Mutating a minibinder against a Halomonas LuxR family regulator

The target is a LuxR family two-component transcriptional regulator from Halomonas.

Target sequence: MTNQATSEPRVYVVEDDDSVRRSLGRLLMANGYAVACHESAESMLTTLPKNSTGCALLDIGLPDMDGVQLQALLATHSPALAVIFLTGNGELGAAVNGMKHGAVDYLIKPASEETLLPVVREALRRSACTLARLAAEQRVCEAMARLTRRELEVLEHVVGGWLNKQIAADLGIAEKTVKVHRSRVMAKMRVRSVAELARQCQMLGIVGPHLPEEPPE

Starting binder sequence: MTEEEAKETLEYLKKKLENGMNPFELIKLIHKYSQEPGFRENREYAIALLEILDEAFDALKEQNQ

Backbone model:
Amino acid sequence: MTNQATSEPRVYVVEDDDSVRRSLGRLLMANGYAVACHESAESMLTTLPKNSTGCALLDIGLPDMDGVQLQALLATHSPALAVIFLTGNGELGAAVNGMKHGAVDYLIKPASEETLLPVVREALRRSACTLARLAAEQRVCEAMARLTRRELEVLEHVVGGWLNKQIAADLGIAEKTVKVHRSRVMAKMRVRSVAELARQCQMLGIVGPHLPEEPPE
Amino acid sequence: MTEEEAKETLEYLKKKLENGMNPFELIKLIHKYSQEPGFRENREYAIALLEILDEAFDALKEQNQ
């Protein structure tokens, strides 16, 4: 149980106002959440494990970094951590901009239990969905790393729509050899169809070589 | 920003990391450069910048032992 991309689900509160930070922490803990509170962006980034999950309630007006900047950094640091902005009246433009860049929601301070908890629950659900998607992508990457160079070339041609004869001609090998490589690719990638293989590759942005207009044979 | 300027910036940032620049300040600086066209529009340089950022996150965490 050692190599995890994530930790236990947790709610993070990043707020420089001591009263607001403690109030939110108490409210969330009273509702059964494991909560970590930080007074600054630096405090959070210093202690947060990479690839943490859960949700983060970020004050936009943090003293050391604005919340939108922190959101952008967290998208790299912990991509499955869902962001909710805490905003005052003068910060709504920044909150809207953060929503355009992937924040899950925003809350106008002061946030009541009635408005806060549904937003936190949805953020946690989205975090779990993102984690599952990233794990599926990682499994595909790991499977691809086990392919030989020839198997990878065959995979790329298959998802590019090439026929076995066309692949054989392009790679300078027998069609029977292409069929063997194709079978091994399907087995290692744990797929039963070209459509499944193509979907896996699309997750990773993999596109095969352009199919020539003139068939090889 | 030109391709040459992006390469110089990457070398500059790598040196700052190696020379022990405050990791949090380096993280903010890297984020600022990530918005420049030379990095935003060039995949190779964007990847290189993210690699430096990842190292800066590690440095920040190690600083707080």
């Amino acid at each position: 149980m050692t190599n995890q991309a994530t930790s236990e689900p947790r709610v993070y509160v990043v707020e420089d106002d001591d009263s607001v930070r403690r109030s939110l922490g108490r409210l969330l803990m009273a509702n059964g959440y494991a909560v970590a509170c930080h007074e600054s962006a630096e405090s959070m980034l210093t202690t947060l494990p990479k690839n943490s999950t859960g949700c983060a309630l970020l004050d936009i007006g943090l003293p050391d970094m604005d919340g939108v900047q922190l959101q952008a950094l967290l998208a790299t640091h912990s991509p499955a951590l869902a962001v909710i902005f805490l905003t005052g009246n003068g910060e709504l433009g920044a909150a809207v901009n953060g929503m355009k860049h992937g924040a899950v929601d925003y809350l106008i301070k002061p946030a009541s239990e009635e408005t806060l908890l549904p937003v936190v629950r949805e953020a946690l659900r989205r975090s779990a969905c993102t984690l599952a998607r990233l794990a599926a992508e990682q499994r595909v990457c790991e499977a691809m790393a086990r392919l030989t160079r020839r198997e990878l070339e065959v995979l790329e041609h298959v998802v590019g729509g090439w026929l076995n004869k066309q692949i054989a001609a392009d790679l300078g090998i027998a069609e029977k050899t292409v069929k063997v490589h194709r079978s091994r690719v399907m087995a290692k990638m744990r797929v039963r169809s070209v459509a499944e293989l193509a979907r896996q590759c699309q997750m990773l942005g993999i596109v095969g070589p352009h199919l020539p207009e003139e068939p090889p044979e | 920003m030109t391709e040459e300027e992006a390469k110089e910036t990457l070398e500059y940032l790598k040196k700052k990391l190696e020379n022990g620049m405050n990791p949090f300040e380096l993280i903010k600086l890297i984020h600022k450069y990530s918005q420049e066209p030379g990095f935003r529009e060039n995949r190779e340089y964007a990847i290189a910048l993210l690699e430096i950022l990842d190292e800066a996150f590690d440095a920040l965490k190690e600083q707080n032992q």

All structures and binding changes described here are computed predictions, not experimental observations.

1. The binder's Asp54 forms a salt bridge and a backbone hydrogen bond with target Lys50. Asp54Gln: keep or toss, binding-wise?

Prediction: Toss; modelled binding is far worse than for the starting design, and the mutant has no reliable placement on the target. Glutamine is neutral, so losing the charge pair is a likely cause.

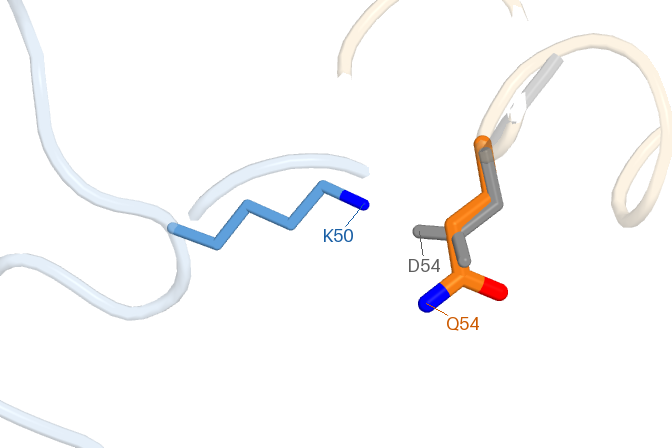
Asp54Gln beside target Lys50, overlaid on the earlier pose, with the old side chain gray, the new one orange and the target blue. The close-ups each come from a single predicted structure, whose polar contacts are dashed; the discussion ignores those that don't recur across predictions.

2. Binder Leu60, in helix 4, rests against target Leu45 and Thr46. True or false: compared with the starting design, Leu60Ile changes binding very little.

Prediction: False; computed binding deteriorates sharply, leaving no dependable bound structure. Isoleucine is just as large but branches closer to the backbone, which suggests that shape matters here.

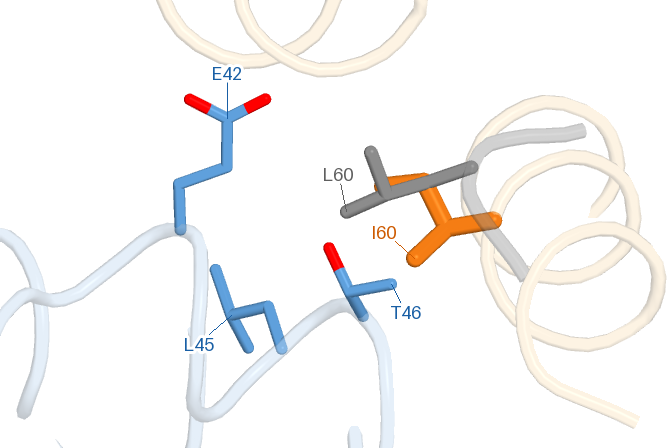
Leu60Ile overlaid on the earlier pose, with target Glu42, Leu45 and Thr46.

3. Binder Lys61, also in helix 4, only grazes target Thr46, Leu48 and Pro49. Is binding worse or better with Lys61Phe?

Prediction: Better, and this mutant becomes the best design so far. Phe61 lies against target Thr47, Leu48 and Pro49, where a helix runs into a loop. Binder Phe24 also gains contact with target Leu45, while Asp54 loses its backbone hydrogen bond. An aromatic ring probably covers this largely nonpolar patch better than a flexible, charged lysine.

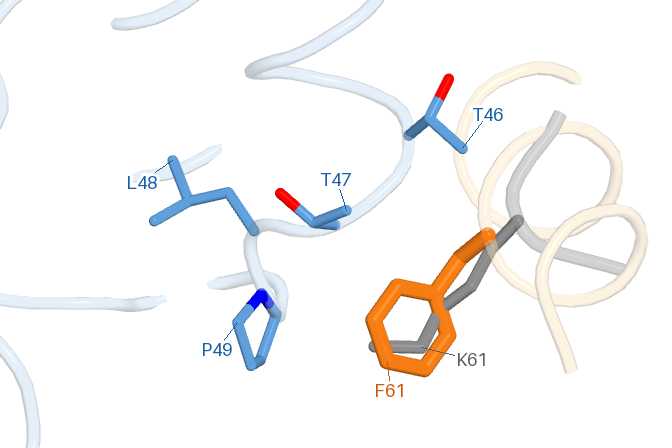
Lys61Phe with target Thr46, Thr47, Leu48 and Pro49.

4. Binder Leu50 brushes target Thr76, and Leu60 sits on target Leu45 and Thr46. Leu50Ile with Leu60Ile: keep or toss?

Prediction: Toss; expected binding falls steeply, and the binder's position becomes uncertain. Leu60Ile is already damaging alone, so it may account for the whole loss.

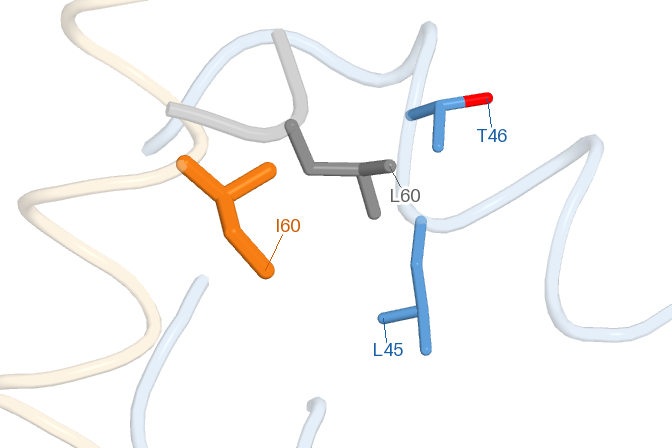
Leu60Ile with target Leu45 and Thr46.

5. True or false: compared with the best design so far, Leu60Gln, which puts an amide at the contact with target Leu45 and Thr46, changes binding very little.

Prediction: False; modelled binding is much weaker, with no convincing complex. A polar amide is presumably a poor partner for the target's leucine.

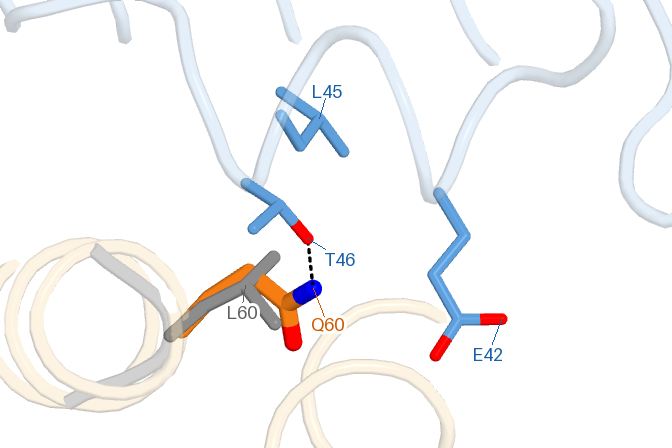
Leu60Gln with target Glu42, Leu45 and Thr46.

6. Binder Phe24, in helix 2, contacts target Ala41, Glu42, Leu45, Asp64 and Met65. Binder Phe57, in helix 4, contacts target Leu73, Thr76 and His77. Is binding worse or better with Phe24Arg and Phe57Trp?

Prediction: Far worse, and no trustworthy arrangement emerges. Arginine may forfeit the ring's packing and tryptophan may be too bulky, but their effects cannot be separated.

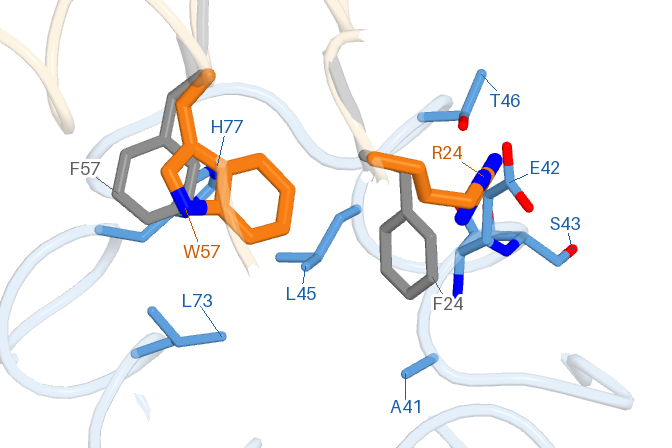
Phe24Arg and Phe57Trp overlaid on the earlier pose, with target residues including Ala41, Glu42, Leu45, Leu73 and His77.

7. Binder Lys16, in helix 1, has no lasting target contact, while His31, in helix 2, leans on target Gln69. Lys16Gln with His31Tyr: keep or toss?

Prediction: Keep; computed binding improves, and both mutations carry forward. Tyr31 touches target Leu73 as well as Gln69, and binder Gln16 stays off the interface. The larger ring's reach is a plausible explanation, although neither mutation is tested alone.

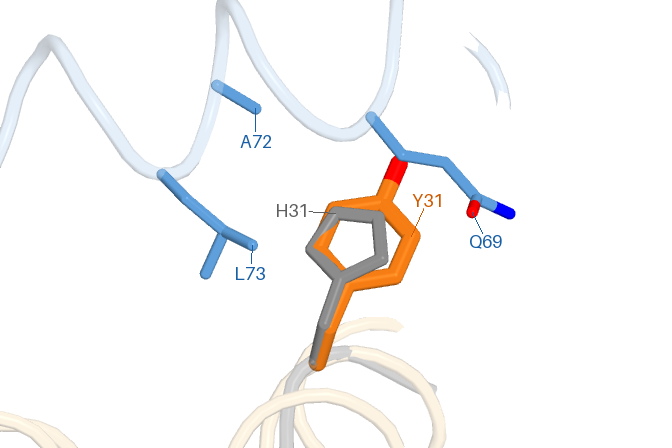
His31Tyr with target Gln69, Ala72 and Leu73.

8. Binder Lys7, in helix 1, and Arg40, in helix 3, make no consistent contact with the target. True or false: Lys7Glu with Arg40Gln changes binding very little.

Prediction: False; modelled binding improves, and both join the best design so far. The binder becomes more negatively charged, but neither new residue engages the target, so contacts do not explain the gain.

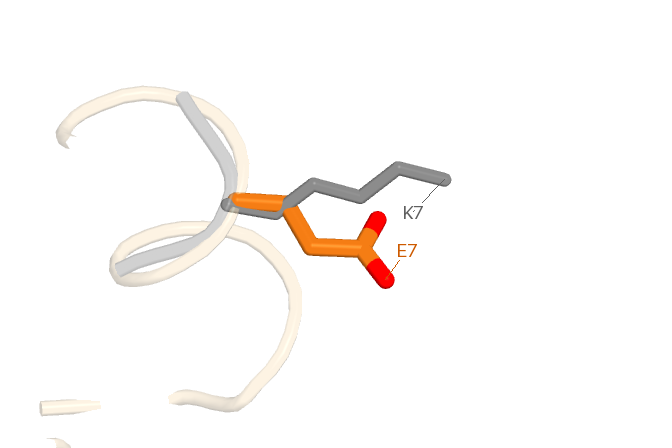
Lys7Glu, with no target residue near enough to draw.

9. Binder Tyr31 meets target Gln69 and Leu73, and Phe61 covers target Thr47, Leu48 and Pro49. Is binding worse or better with Tyr31Ala and Phe61His?

Prediction: Worse. Ala31 retains only target Leu73, and His61 trades the packing for a hydrogen bond to the backbone of target Thr46. Binder Asp54 regains its backbone hydrogen bond to target Lys50. These bonds apparently fail to repay the packing lost across the two sites.

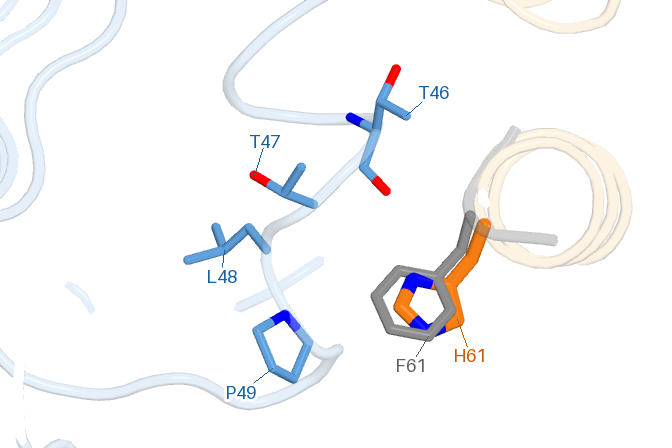
Phe61His with target Thr46, Thr47, Leu48 and Pro49.

10. In the best design so far, Leu60 still rests on target Leu45 and Thr46. Leu60Ile in this newer background: keep or toss?

Prediction: Toss; expected binding drops greatly, with no well-defined docking. The gains elsewhere do not seem to relax the preference for leucine's shape.

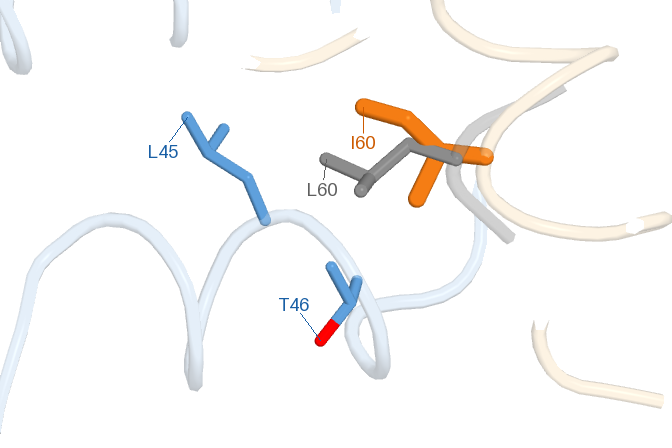
Leu60Ile beside target Leu45 and Thr46.

11. Binder Lys28, in helix 2, hydrogen-bonds to the backbone of target Asp64 and lies along Met65. Binder Tyr31 contacts target Gln69 and Leu73, and binder Leu50 skims target Thr76. True or false: combining Lys28Gln, Tyr31Leu and Leu50Met changes binding very little.

Prediction: False; computed binding deteriorates. Gln28 keeps the hydrogen bond but loses target Met65. Binder Leu31 and Met50 keep their predecessors' partners, and Phe57 gains target Lys50. The lost methionine contact or the missing ring at position 31 could be responsible.

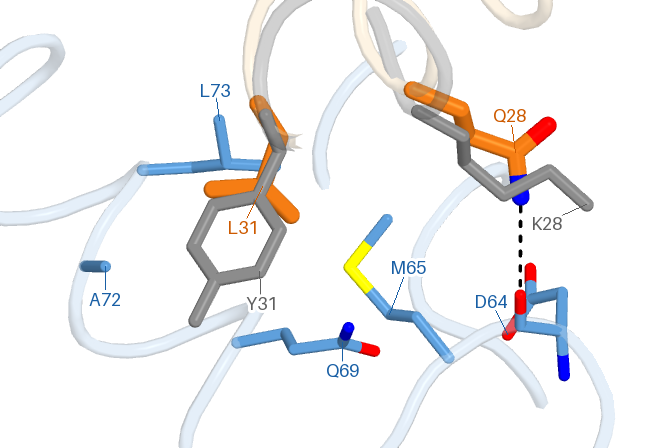
Lys28Gln and Tyr31Leu with target Asp64, Met65, Gln69, Ala72 and Leu73.

12. Is binding worse or better with Lys28Tyr, which replaces the lysine touching target Asp64 and Met65?

Prediction: Much worse, and the binder cannot be placed with confidence. A rigid ring probably cannot mimic a slender lysine, which packs along its chain and donates a hydrogen bond from its tip.

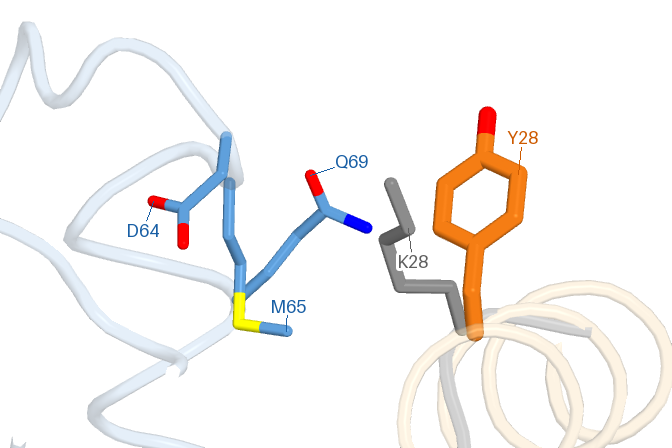
Lys28Tyr overlaid on the earlier pose, with target Asp64, Met65 and Gln69.

13. Binder Lys28 engages target Asp64 and Met65, while Asn64, near the binder's C-terminus, touches target Thr46. Lys28Phe with Asn64Pro: keep or toss?

Prediction: Toss; modelled binding is far poorer, without a credible bound arrangement. Phenylalanine's side chain cannot supply lysine's hydrogen bond, and proline may distort the end of helix 4. Either could contribute.

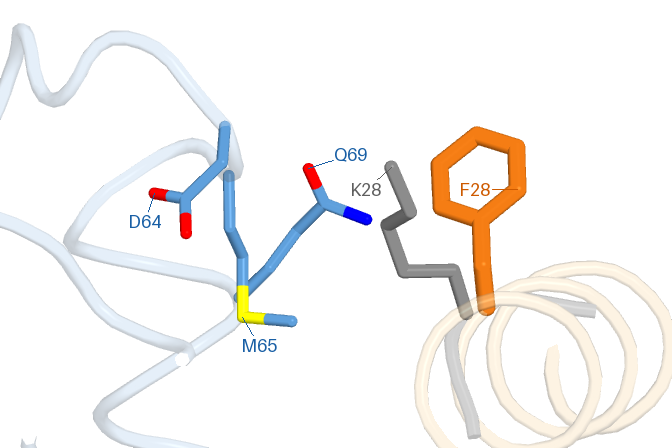
Lys28Phe overlaid on the earlier pose, with target Asp64, Met65 and Gln69.

14. Binder Phe24 sits against target Ala41, Glu42, Asp64 and Met65, and binder Asn64 against target Thr46. True or false: Phe24Asn with Asn64Thr changes binding very little.

Prediction: False; expected binding deteriorates severely, and the complex is poorly defined. As in mutant 6, removing the Phe24 ring is a reasonable suspect, but a second mutation clouds the inference.

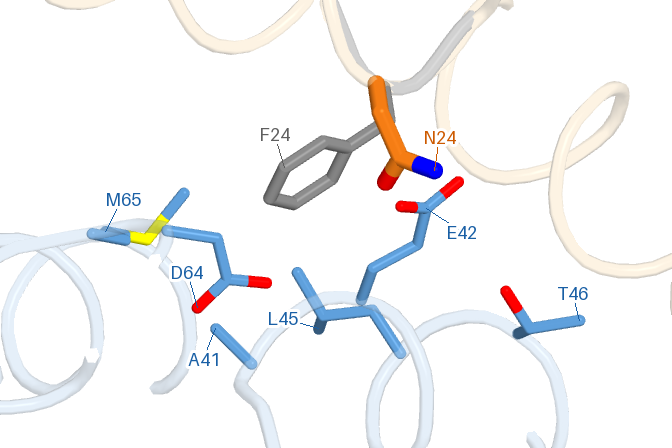
Phe24Asn overlaid on the earlier pose, with target residues including Ala41, Glu42, Asp64 and Met65.

15. Binder Leu60 and Phe61 together cover the target from Leu45 to Pro49. Is binding worse or better with Leu60Ile and Phe61Lys?

Prediction: Far worse, with no reliable fit to the target. The pair repeats a harmful mutation and undoes a helpful one, so both probably play a part.

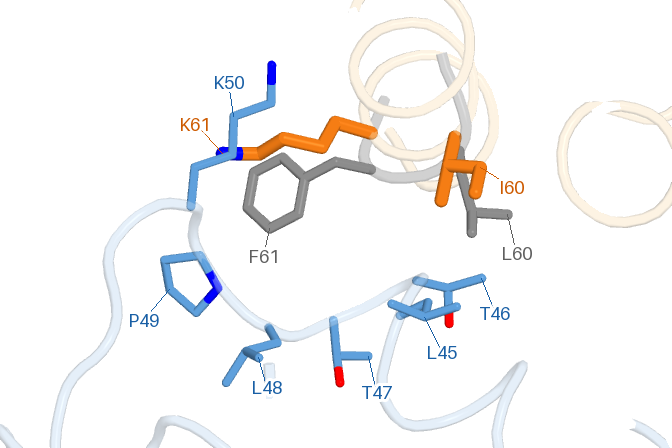
Leu60Ile and Phe61Lys with target residues Leu45 through Lys50.

16. In binder helix 4, Ala46 has no persistent target contact, Leu50 lightly touches target Thr76, and Phe61 covers target Thr47, Leu48 and Pro49. Ala46Ser, Leu50Ile and Phe61Tyr together: keep or toss?

Prediction: Keep; computed binding improves. Each new residue leaves its position's contacts as they were, while binder Asp54 gains packing against target Lys50 and binder Phe57 against target Leu45. Helix 4 may settle more snugly, though no single mutation can take the credit.

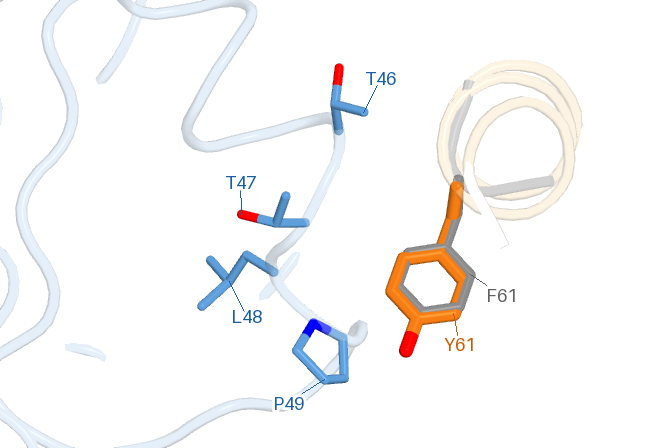
Phe61Tyr with target Thr46, Thr47, Leu48 and Pro49.

Mutant 16 is the best design overall, carrying Lys7Glu, Lys16Gln, His31Tyr, Arg40Gln, Ala46Ser, Leu50Ile and Lys61Tyr. It is predicted to bind far better than the starting design, through a confidently modelled interface.

Final binder sequence: MTEEEAEETLEYLKKQLENGMNPFELIKLIYKYSQEPGFQENREYSIALIEILDEAFDALYEQNQ

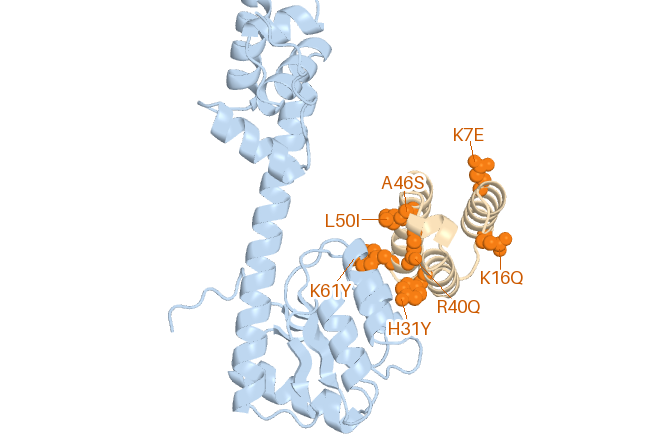
The final complex, with the target pale blue, the binder pale orange and side chains that differ from the start as orange spheres.

The predictions favor a largely nonpolar face on binder helices 2 and 4. Binder Phe24 covers target Ala41, Glu42, Asp64 and Met65, while binder Ile27, Leu53 and Phe57 gather around target Leu73. Tyrosine appears to suit binder position 31, spanning target Gln69 and Leu73. Position 60 favors leucine against target Leu45 and Thr46, and position 61 favors phenylalanine or tyrosine over target Thr47 to Pro49. Charged residues complete the face: binder Asp54 and Asp58 form salt bridges with target Lys50, and binder Lys28 lies along target Met65.

The clearest changes to avoid are isoleucine or glutamine at binder position 60, glutamine at 54 and tyrosine at 28. Replacing Phe24, Phe57 or Asn64, or shrinking the aromatic residues at 31 and 61, also looks unfavorable, though that evidence comes mostly from combined mutations.